The target was a PRC-barrel domain protein from Thermincola.

Target sequence: MEKLRKGRELIGLSVVELNSGKNLGEVKDILYSPIENKVMAFLIADNGWFWGAKVLPYEEALYIGRDMVMVSDAGKIHNTKYHSDYNKMYQDRIDIRGCQLISGAGEIMGTIQDIIINPAGRITGYELSNGVIDDILKGRKVLAVPDNMVISDDVVIVTAGTNVKNSI

Starting nanobody, numbered sequentially along the chain: EVQLVESGGGLVQPGGSLRLSCAASDYTSGIAFNGWYRQAPGKGREFVAAILEDGNTYYADSVKGRFTISRDNSKNTVYLQMNSLRAEDTAVYYCAALRDTRSAPFYWGQGTQVTVSS

Co-folded model of the target and the binder:
Amino acid sequence: MEKLRKGRELIGLSVVELNSGKNLGEVKDILYSPIENKVMAFLIADNGWFWGAKVLPYEEALYIGRDMVMVSDAGKIHNTKYHSDYNKMYQDRIDIRGCQLISGAGEIMGTIQDIIINPAGRITGYELSNGVIDDILKGRKVLAVPDNMVISDDVVIVTAGTNVKNSI
Amino acid sequence: EVQLVESGGGLVQPGGSLRLSCAASDYTSGIAFNGWYRQAPGKGREFVAAILEDGNTYYADSVKGRFTISRDNSKNTVYLQMNSLRAEDTAVYYCAALRDTRSAPFYWGQGTQVTVSS
């Protein structure tokens, strides 16, 4: 059975260097693509425009556990200030958490609260909220990765073929 | 707290073999990683081999094909099988463990001497 986890469960994980045993910091956030349906990198630090951000590409993690991430050496963590590919990834990041989800017919389907990912870093779905009272009474729902998604400002529009089920 | 005790070191001729053992305390549940490191005289500690919670193994380039790390969870013991030993493998070998926790503490054994000499 494939272990799924919410993106927020990765925040706060300790980052440990295999080669030295040193703690290199902690995961501050995840950088993901709702277009490519995958987690791109862990954000380790965001020190502003002067010092840049530090990212660990998802594929460079040797182990992603409940409370820690292991990497072979600190050289796998890249500063976006000095690496144009990772700078573009960071600057062009798309974050749909907090966006309102709307059907092609204009029906409000809820608010995207988080992403659901598998161990390989593939996004398999999105956690939805329909307000505090509904979430308490009925639980949150999961939208499977839709066939088509249009992202504009605070709104995500999906078309036919979308599947929503209760999150358990 | 995890306690680690290494054994199996000794004097061996070049081309010979040794098997190191690392026994862990019964409090080792939640271990993300078990590993071996070594330190030759006058040098820094270097990575040798690791086995992760999911069973994946990793080796330093200098030992690939010669050394094999394994784990027996029923005995809370990690092994390092060292074959085709060379003089440059002479070092104190340390067992290490890392818990899958937010503090991610690294635990070290006291070390066992391996000497490869004719």
């Amino acid at each position: 059975m494939e272990k799924l986890r919410k993106g927020r469960e990765l925040i706060g994980l300790s980052v440990v260097e295999l080669n030295s045993g040193k703690n290199l910091g902690e995961v501050k956030d995840i950088l993901y693509s709702p277009i490519e349906n995958k987690v791109m990198a862990f954000l380790i630090a965001d020190n502003g425009w002067f010092w840049g951000a530090k990212v660990l590409p998802y594929e460079e993690a040797l182990y992603i556990g409940r409370d820690m991430v292991m990497v072979s050496d600190a050289g796998k963590i890249h500063n976006t200030k000095y690496h144009s590919d990772y700078n573009k990834m960071y600057q062009d990041r798309i974050d749909i958490r907090g966006c309102q989800l709307i059907s092609g017919a204009g029906e409000i389907m809820g608010t995207i609260q988080d992403i659901i990912i598998n161990p390989a870093g593939r996004i398999t779905g999105y956690e939805l909220s329909n307000g505090v009272i509904d979430d308490i009474l009925k639980g949150r729902k999961v939208l499977a990765v839709p066939d088509n998604m249009v992202i504009s400002d605070d709104v995500v529009i999906v078309t036919a073929g979308t599947n929503v089920k209760n999150s358990i | 707290e995890v306690q680690l005790v290494e054994s199996g070191g000794g004097l061996v001729q070049p081309g010979g073999s040794l098997r190191l053992s690392c026994a862990a305390s019964d409090y080792t549940s939640g271990i993300a990683f078990n590993g071996w490191y070594r330190q030759a005289p006058g040098k820094g500690r270097e990575f040798v081999a690791a086995i992760l919670e999911d069973g994946n193994t990793y080796y330093a380039d200098s030992v690939k094909g010669r050394f094999t790390i394994s784990r027996d969870n029923s005995k809370n013991t990690v092994y390092l099988q060292m074959n085709s030993l060379r003089a440059e493998d002479t070092a104190v070998y340390y067992c290490a463990a890392l818990r899958d926790t937010r503090s991610a503490p690294f635990y070290w054994g006291q070390g066992t001497q391996v000497t490869v000499s004719s």

All structures and effects on binding described here came from a prediction model, and none was measured in a laboratory.

Step 1. Carrying D100F+F106L in CDR3, the binder was predicted to bind worse than the starting design, which remained the current lead. Neither could be placed reliably on the target, so contacts could not explain the difference.

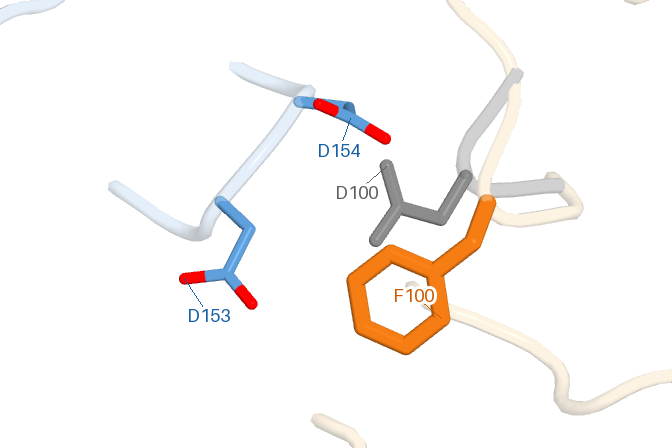
D100F near target Asp153 and Asp154, with the old binder overlaid on the new pose, the old side chain gray, the new one orange and target residues blue. Throughout, dashed lines are the polar contacts of just the one model drawn; the discussion ignores those that don't recur across predictions.

Step 2. Against the current lead, the L52F variant won by a wide margin on predicted affinity and replaced it. The binder now had a defined pose, with Phe52 in CDR2 resting on target Leu62, Tyr63 and Met70. A broad aromatic ring probably covered these hydrophobic strand residues better than leucine could.

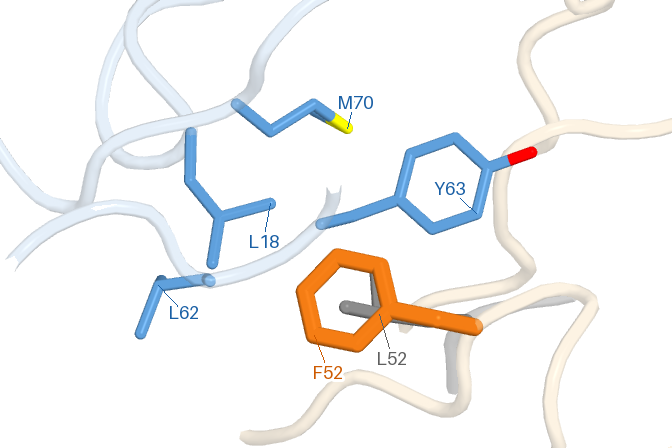
L52F with target Leu18, Leu62, Tyr63 and Met70.

Step 3. For R102P+F106W in CDR3, the predicted outcome was a gain of affinity, and both substitutions were kept. Arg102 had formed a salt bridge with target Asp67 and a hydrogen bond to the backbone of target Gly12, whereas Pro102 simply lay against Asp67. Trp106 kept the contact with target Gly21 and added a hydrogen bond to its backbone, which phenylalanine's ring could not supply. That bond or a stiffer loop may have helped.

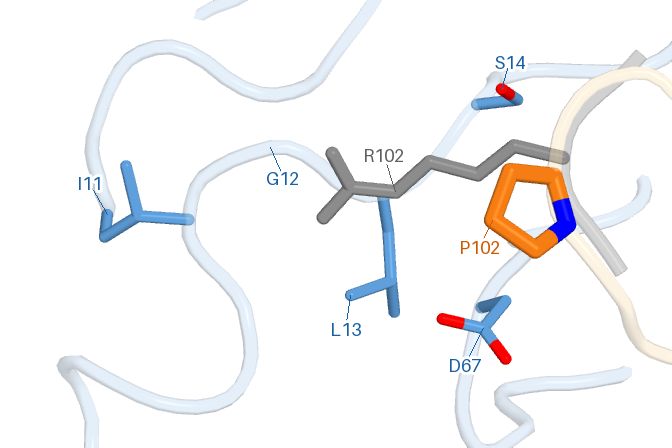
R102P with target Gly12, Ser14 and Asp67.

Step 4. Per the model, L98D+D100L in CDR3 severely impaired recognition of the target, and the pair was dropped. Leu98 had touched target Met68 and Met70, while Asp100 had hydrogen-bonded to target Tyr63 and the backbone of Arg66, Asp67 and Met68. The variant had no reliable pose, plausibly because it put a charge beside the methionines and a hydrocarbon where those bonds had been.

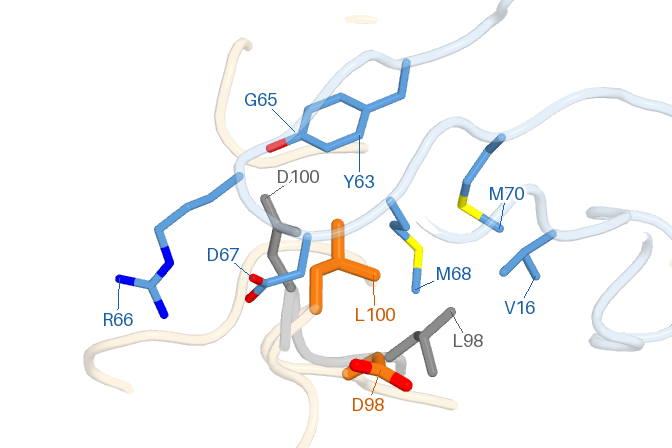
L98D+D100L with target Tyr63, Gly65 through Met68, and Met70.

Step 5. Carrying Y58M+D100V, the binder was predicted to bind far worse than the current lead and was discarded. In CDR2, Tyr58 had spanned target Leu18, Leu62 and Ser72, but Met58 reached only Leu62. Val100 touched target Asp67 without any of aspartate's hydrogen bonds, and the pose shifted. Either substitution could have been responsible.

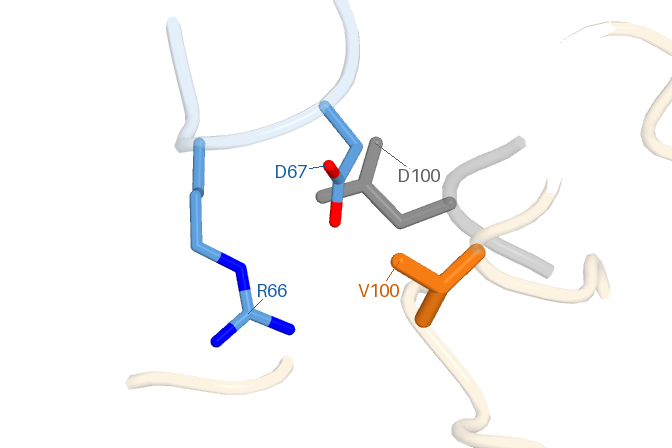
D100V with target Arg66 and Asp67, the old binder overlaid on the new pose.

Step 6. Against the current lead, the A104L variant roughly tied on predicted affinity and was not adopted. Ala104 in CDR3 had lacked a stable partner, and leucine reached target Met68. Losses elsewhere may have offset this, including binder Leu98's contact with target Met70 and binder Asp100's bond to the target's Met68 backbone.

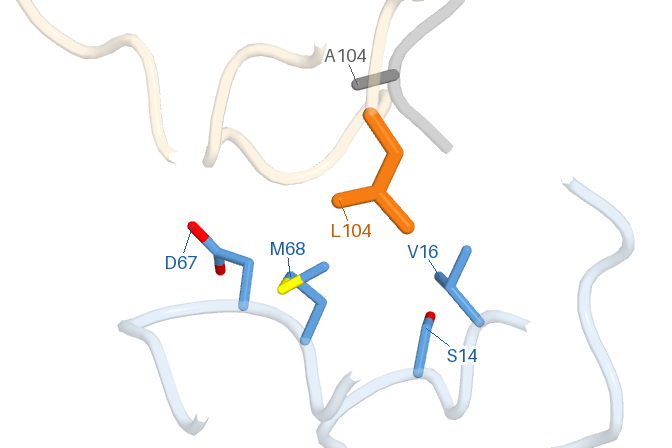
A104L with target Ser14, Val16, Asp67 and Met68.

Step 7. For F33M+A104L, the prediction was a gain of affinity, making this the current lead. Met33 in CDR1 met target Leu18 and Met70, as phenylalanine had, and Leu104 again reached target Met68. Binder Asp54 gained contact with target Tyr63, while binder Asp100 lost its bond to that tyrosine and binder Leu98 loosened from both target methionines. Since A104L alone had tied, the gain pointed to Met33, at least alongside Leu104. Its flexible chain perhaps fitted the same patch more comfortably.

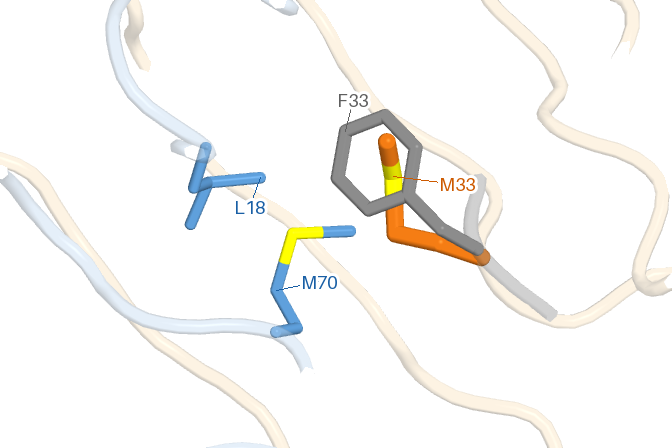
F33M with target Leu18 and Met70.

Step 8. Per the model, D100Y greatly weakened recognition, and the lead stood. Tyr100 lay against target Arg66 and Asp67 but lost aspartate's hydrogen bonds to their backbone, and binder Met33 and Ala50 came away from target Leu18. A new salt bridge from binder Glu53 to target Arg66 apparently could not compensate.

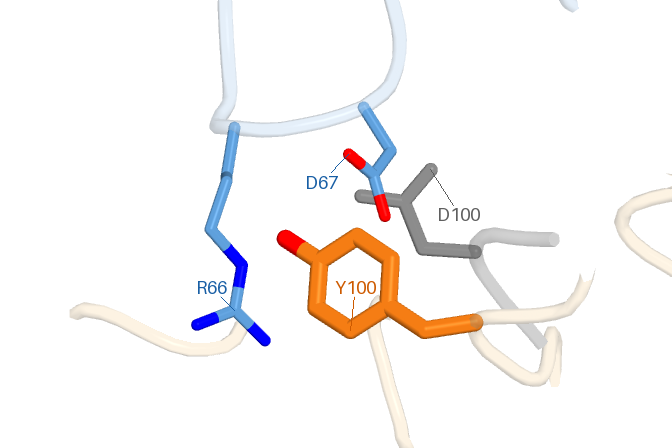
D100Y with target Arg66 and Asp67, the old binder overlaid on the new pose.

Step 9. Carrying M33W+Y58F, the binder was predicted to bind much worse than the current lead, and neither substitution was kept. Trp33 still touched target Leu18 and Met70, and Phe58 retained all of tyrosine's partners. Binder Asp54 left target Tyr63, but the contacts did little to explain so large a loss. Extra bulk at 33 or the missing hydroxyl at 58 may have mattered.

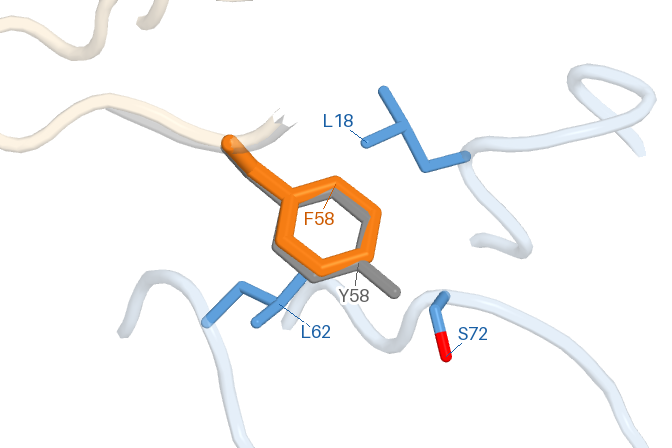
Y58F with target Leu18, Leu62 and Ser72.

Step 10. Against the current lead, the L98I+L104F variant came out about even on predicted affinity and was set aside. Ile98 settled on target Met68 and Met70, which leucine had only grazed. Phe104 extended beyond Met68 to target Ser14, Val16 and Asn23. Covering more of this surface brought no evident benefit.

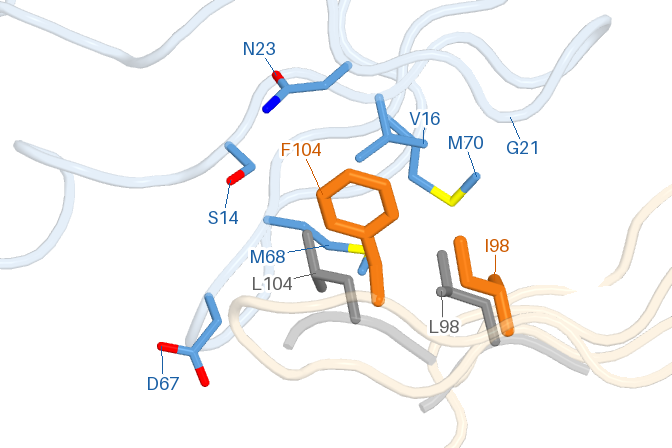
L98I+L104F with target Ser14, Val16, Asn23, Met68 and Met70.

Step 11. For D100F, the predicted outcome was a large loss of affinity, leaving the lead unchanged. The model could no longer place the binder with confidence. A phenyl ring could not replace aspartate's hydrogen bonds to the backbone of target Arg66 and Asp67, which probably anchored CDR3.

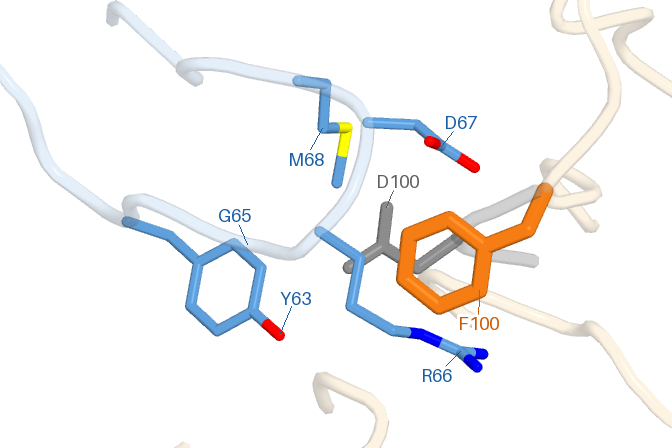
D100F with target Tyr63 and Gly65 through Met68.

Step 12. Per the model, T101H+L104N probably left recognition intact, and the lead was retained. His101 in CDR3, like threonine, only brushed the target. Asn104 kept the contact with target Met68, added Val16 and hydrogen-bonded to target Asn23, suggesting that this position could accept a neutral polar side chain.

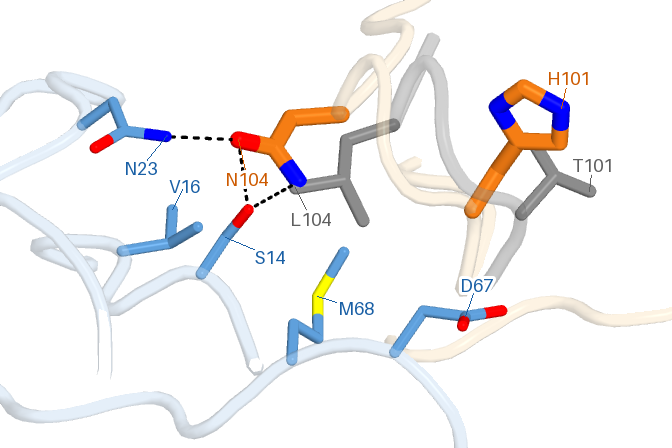
T101H+L104N with target Val16, Asn23, Asp67 and Met68.

Step 13. Carrying D100N, the binder was predicted to bind worse than the current lead and was dropped. Asn100 kept the hydrogen bonds to the backbone of target Arg66 and Asp67, added one to target Tyr63, and removed the like-charge pairing with Asp67. The contacts therefore did not explain the loss. A charged carboxylate may have accepted stronger bonds from the backbone amides, or benefited from the nearby arginine.

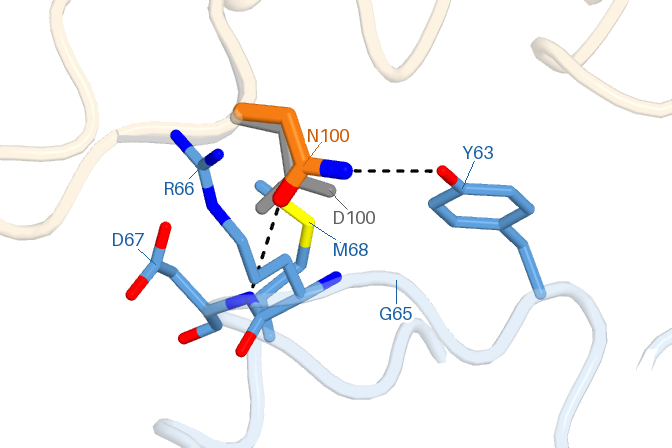
D100N with target Tyr63 and Gly65 through Met68.

Step 14. Against the current lead, the A50P+D100T variant lost heavily on predicted affinity and was discarded. Pro50 in CDR2 touched target Leu18 as alanine had. Thr100 hydrogen-bonded only to target Arg66, and binder Pro102 lost contact with target Asp67. A looser hold on that loop fitted the earlier results, although proline may also have strained the binder's backbone.

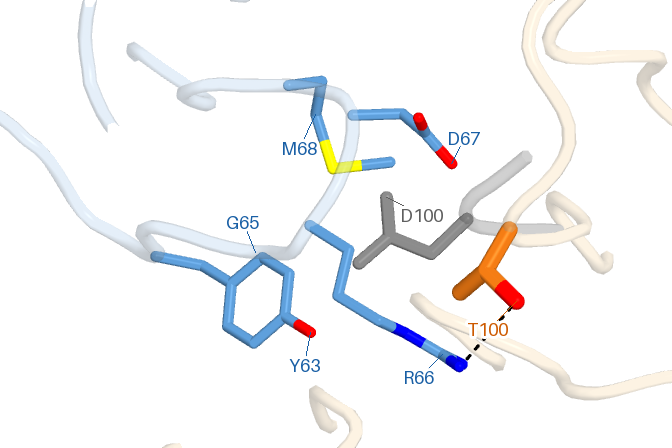
D100T with target Tyr63 and Gly65 through Met68.

Step 15. For L98S+T101W, the prediction was a loss of affinity, so neither was carried forward. Ser98, like leucine, only skimmed target Met68 and Met70. Trp101 leaned on target Arg66 and Asp67, where threonine had made little contact, while binder Pro102 left Asp67. The indole may have crowded the loop, or serine may have been too small and polar beside the methionines.

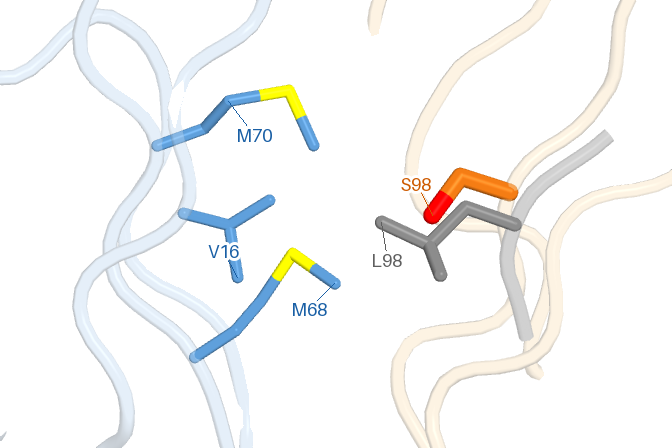
L98S with target Val16, Met68 and Met70.

Step 16. Per the model, Y58F+L104K probably impaired recognition, and the lead stayed in place. Phe58 again kept tyrosine's partners, whereas Lys104 gave up target Met68 and found no lasting replacement. A charge likely suited that hydrophobic spot poorly, but a cost from the missing hydroxyl at 58 could not be excluded.

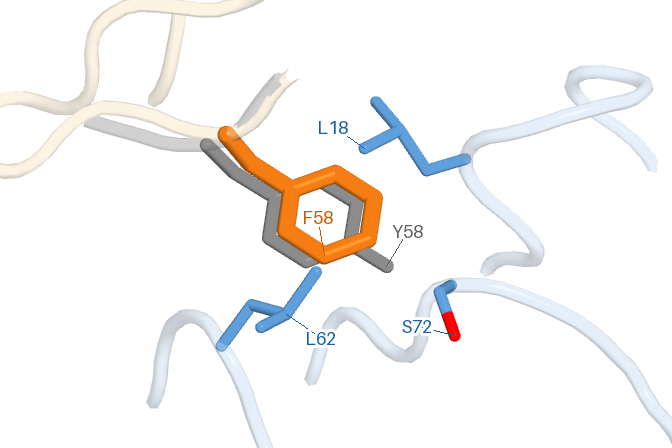
Y58F with target Leu18, Leu62 and Ser72.

Step 17. Carrying D100R, the binder was predicted to bind far worse than the current lead and was not kept. Arg100 formed a salt bridge with target Asp67, but sat near the positive target Arg66 and lost the backbone hydrogen bonds. Binder Phe52 also slipped off target Leu62. Fitting this loop's backbone seemed to matter more than pairing with its acidic side chain.

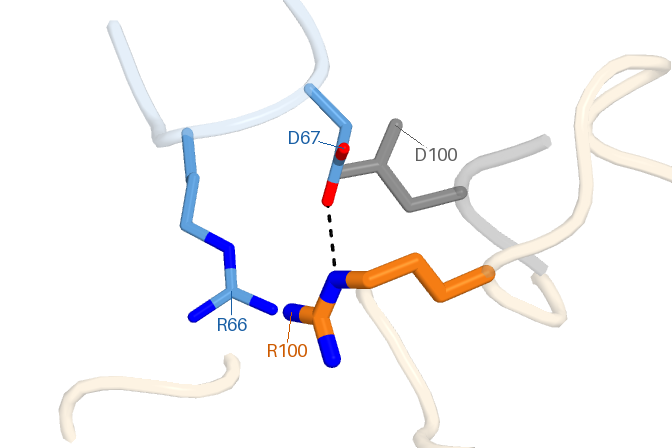
D100R with target Arg66 and Asp67, the old binder overlaid on the new pose.

The best design overall came from step 7 and carried F33M+L52F+R102P+A104L+F106W. It had a confidently modelled interface and was predicted to bind far better than the start.

Final sequence: EVQLVESGGGLVQPGGSLRLSCAASDYTSGIAMNGWYRQAPGKGREFVAAIFEDGNTYYADSVKGRFTISRDNSKNTVYLQMNSLRAEDTAVYYCAALRDTPSLPWYWGQGTQVTVSS

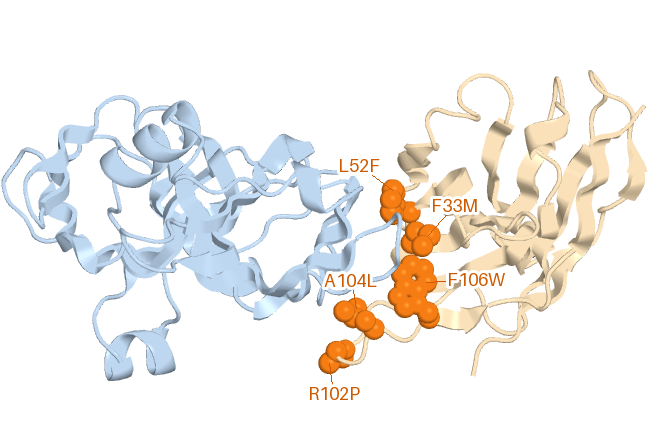
The final complex, with the target pale blue, the binder pale orange and side chains that differ from the start as orange spheres.

The predictions favored hydrophobic cover over target Leu18, Leu62, Tyr63 and Met70, with an aromatic ring at binder position 52, a flexible methionine at 33 and Tyr58 alongside. Binder framework residues Tyr37 and Phe47 also engaged target Leu18. At binder position 100 they favored aspartate, hydrogen-bonded to the backbone of target Arg66 and Asp67. Binder Pro102 and Trp106 helped as a pair, while position 104 tolerated alanine, leucine and, in paired substitutions, phenylalanine or asparagine.

The main thing to avoid was replacing binder Asp100, since every such variant lost predicted affinity, even with asparagine. Tryptophan at 33 or 101, proline at 50, replacements of Tyr58, polar residues at 98 and lysine at 104 also looked unfavorable, though each was tried only together with another substitution.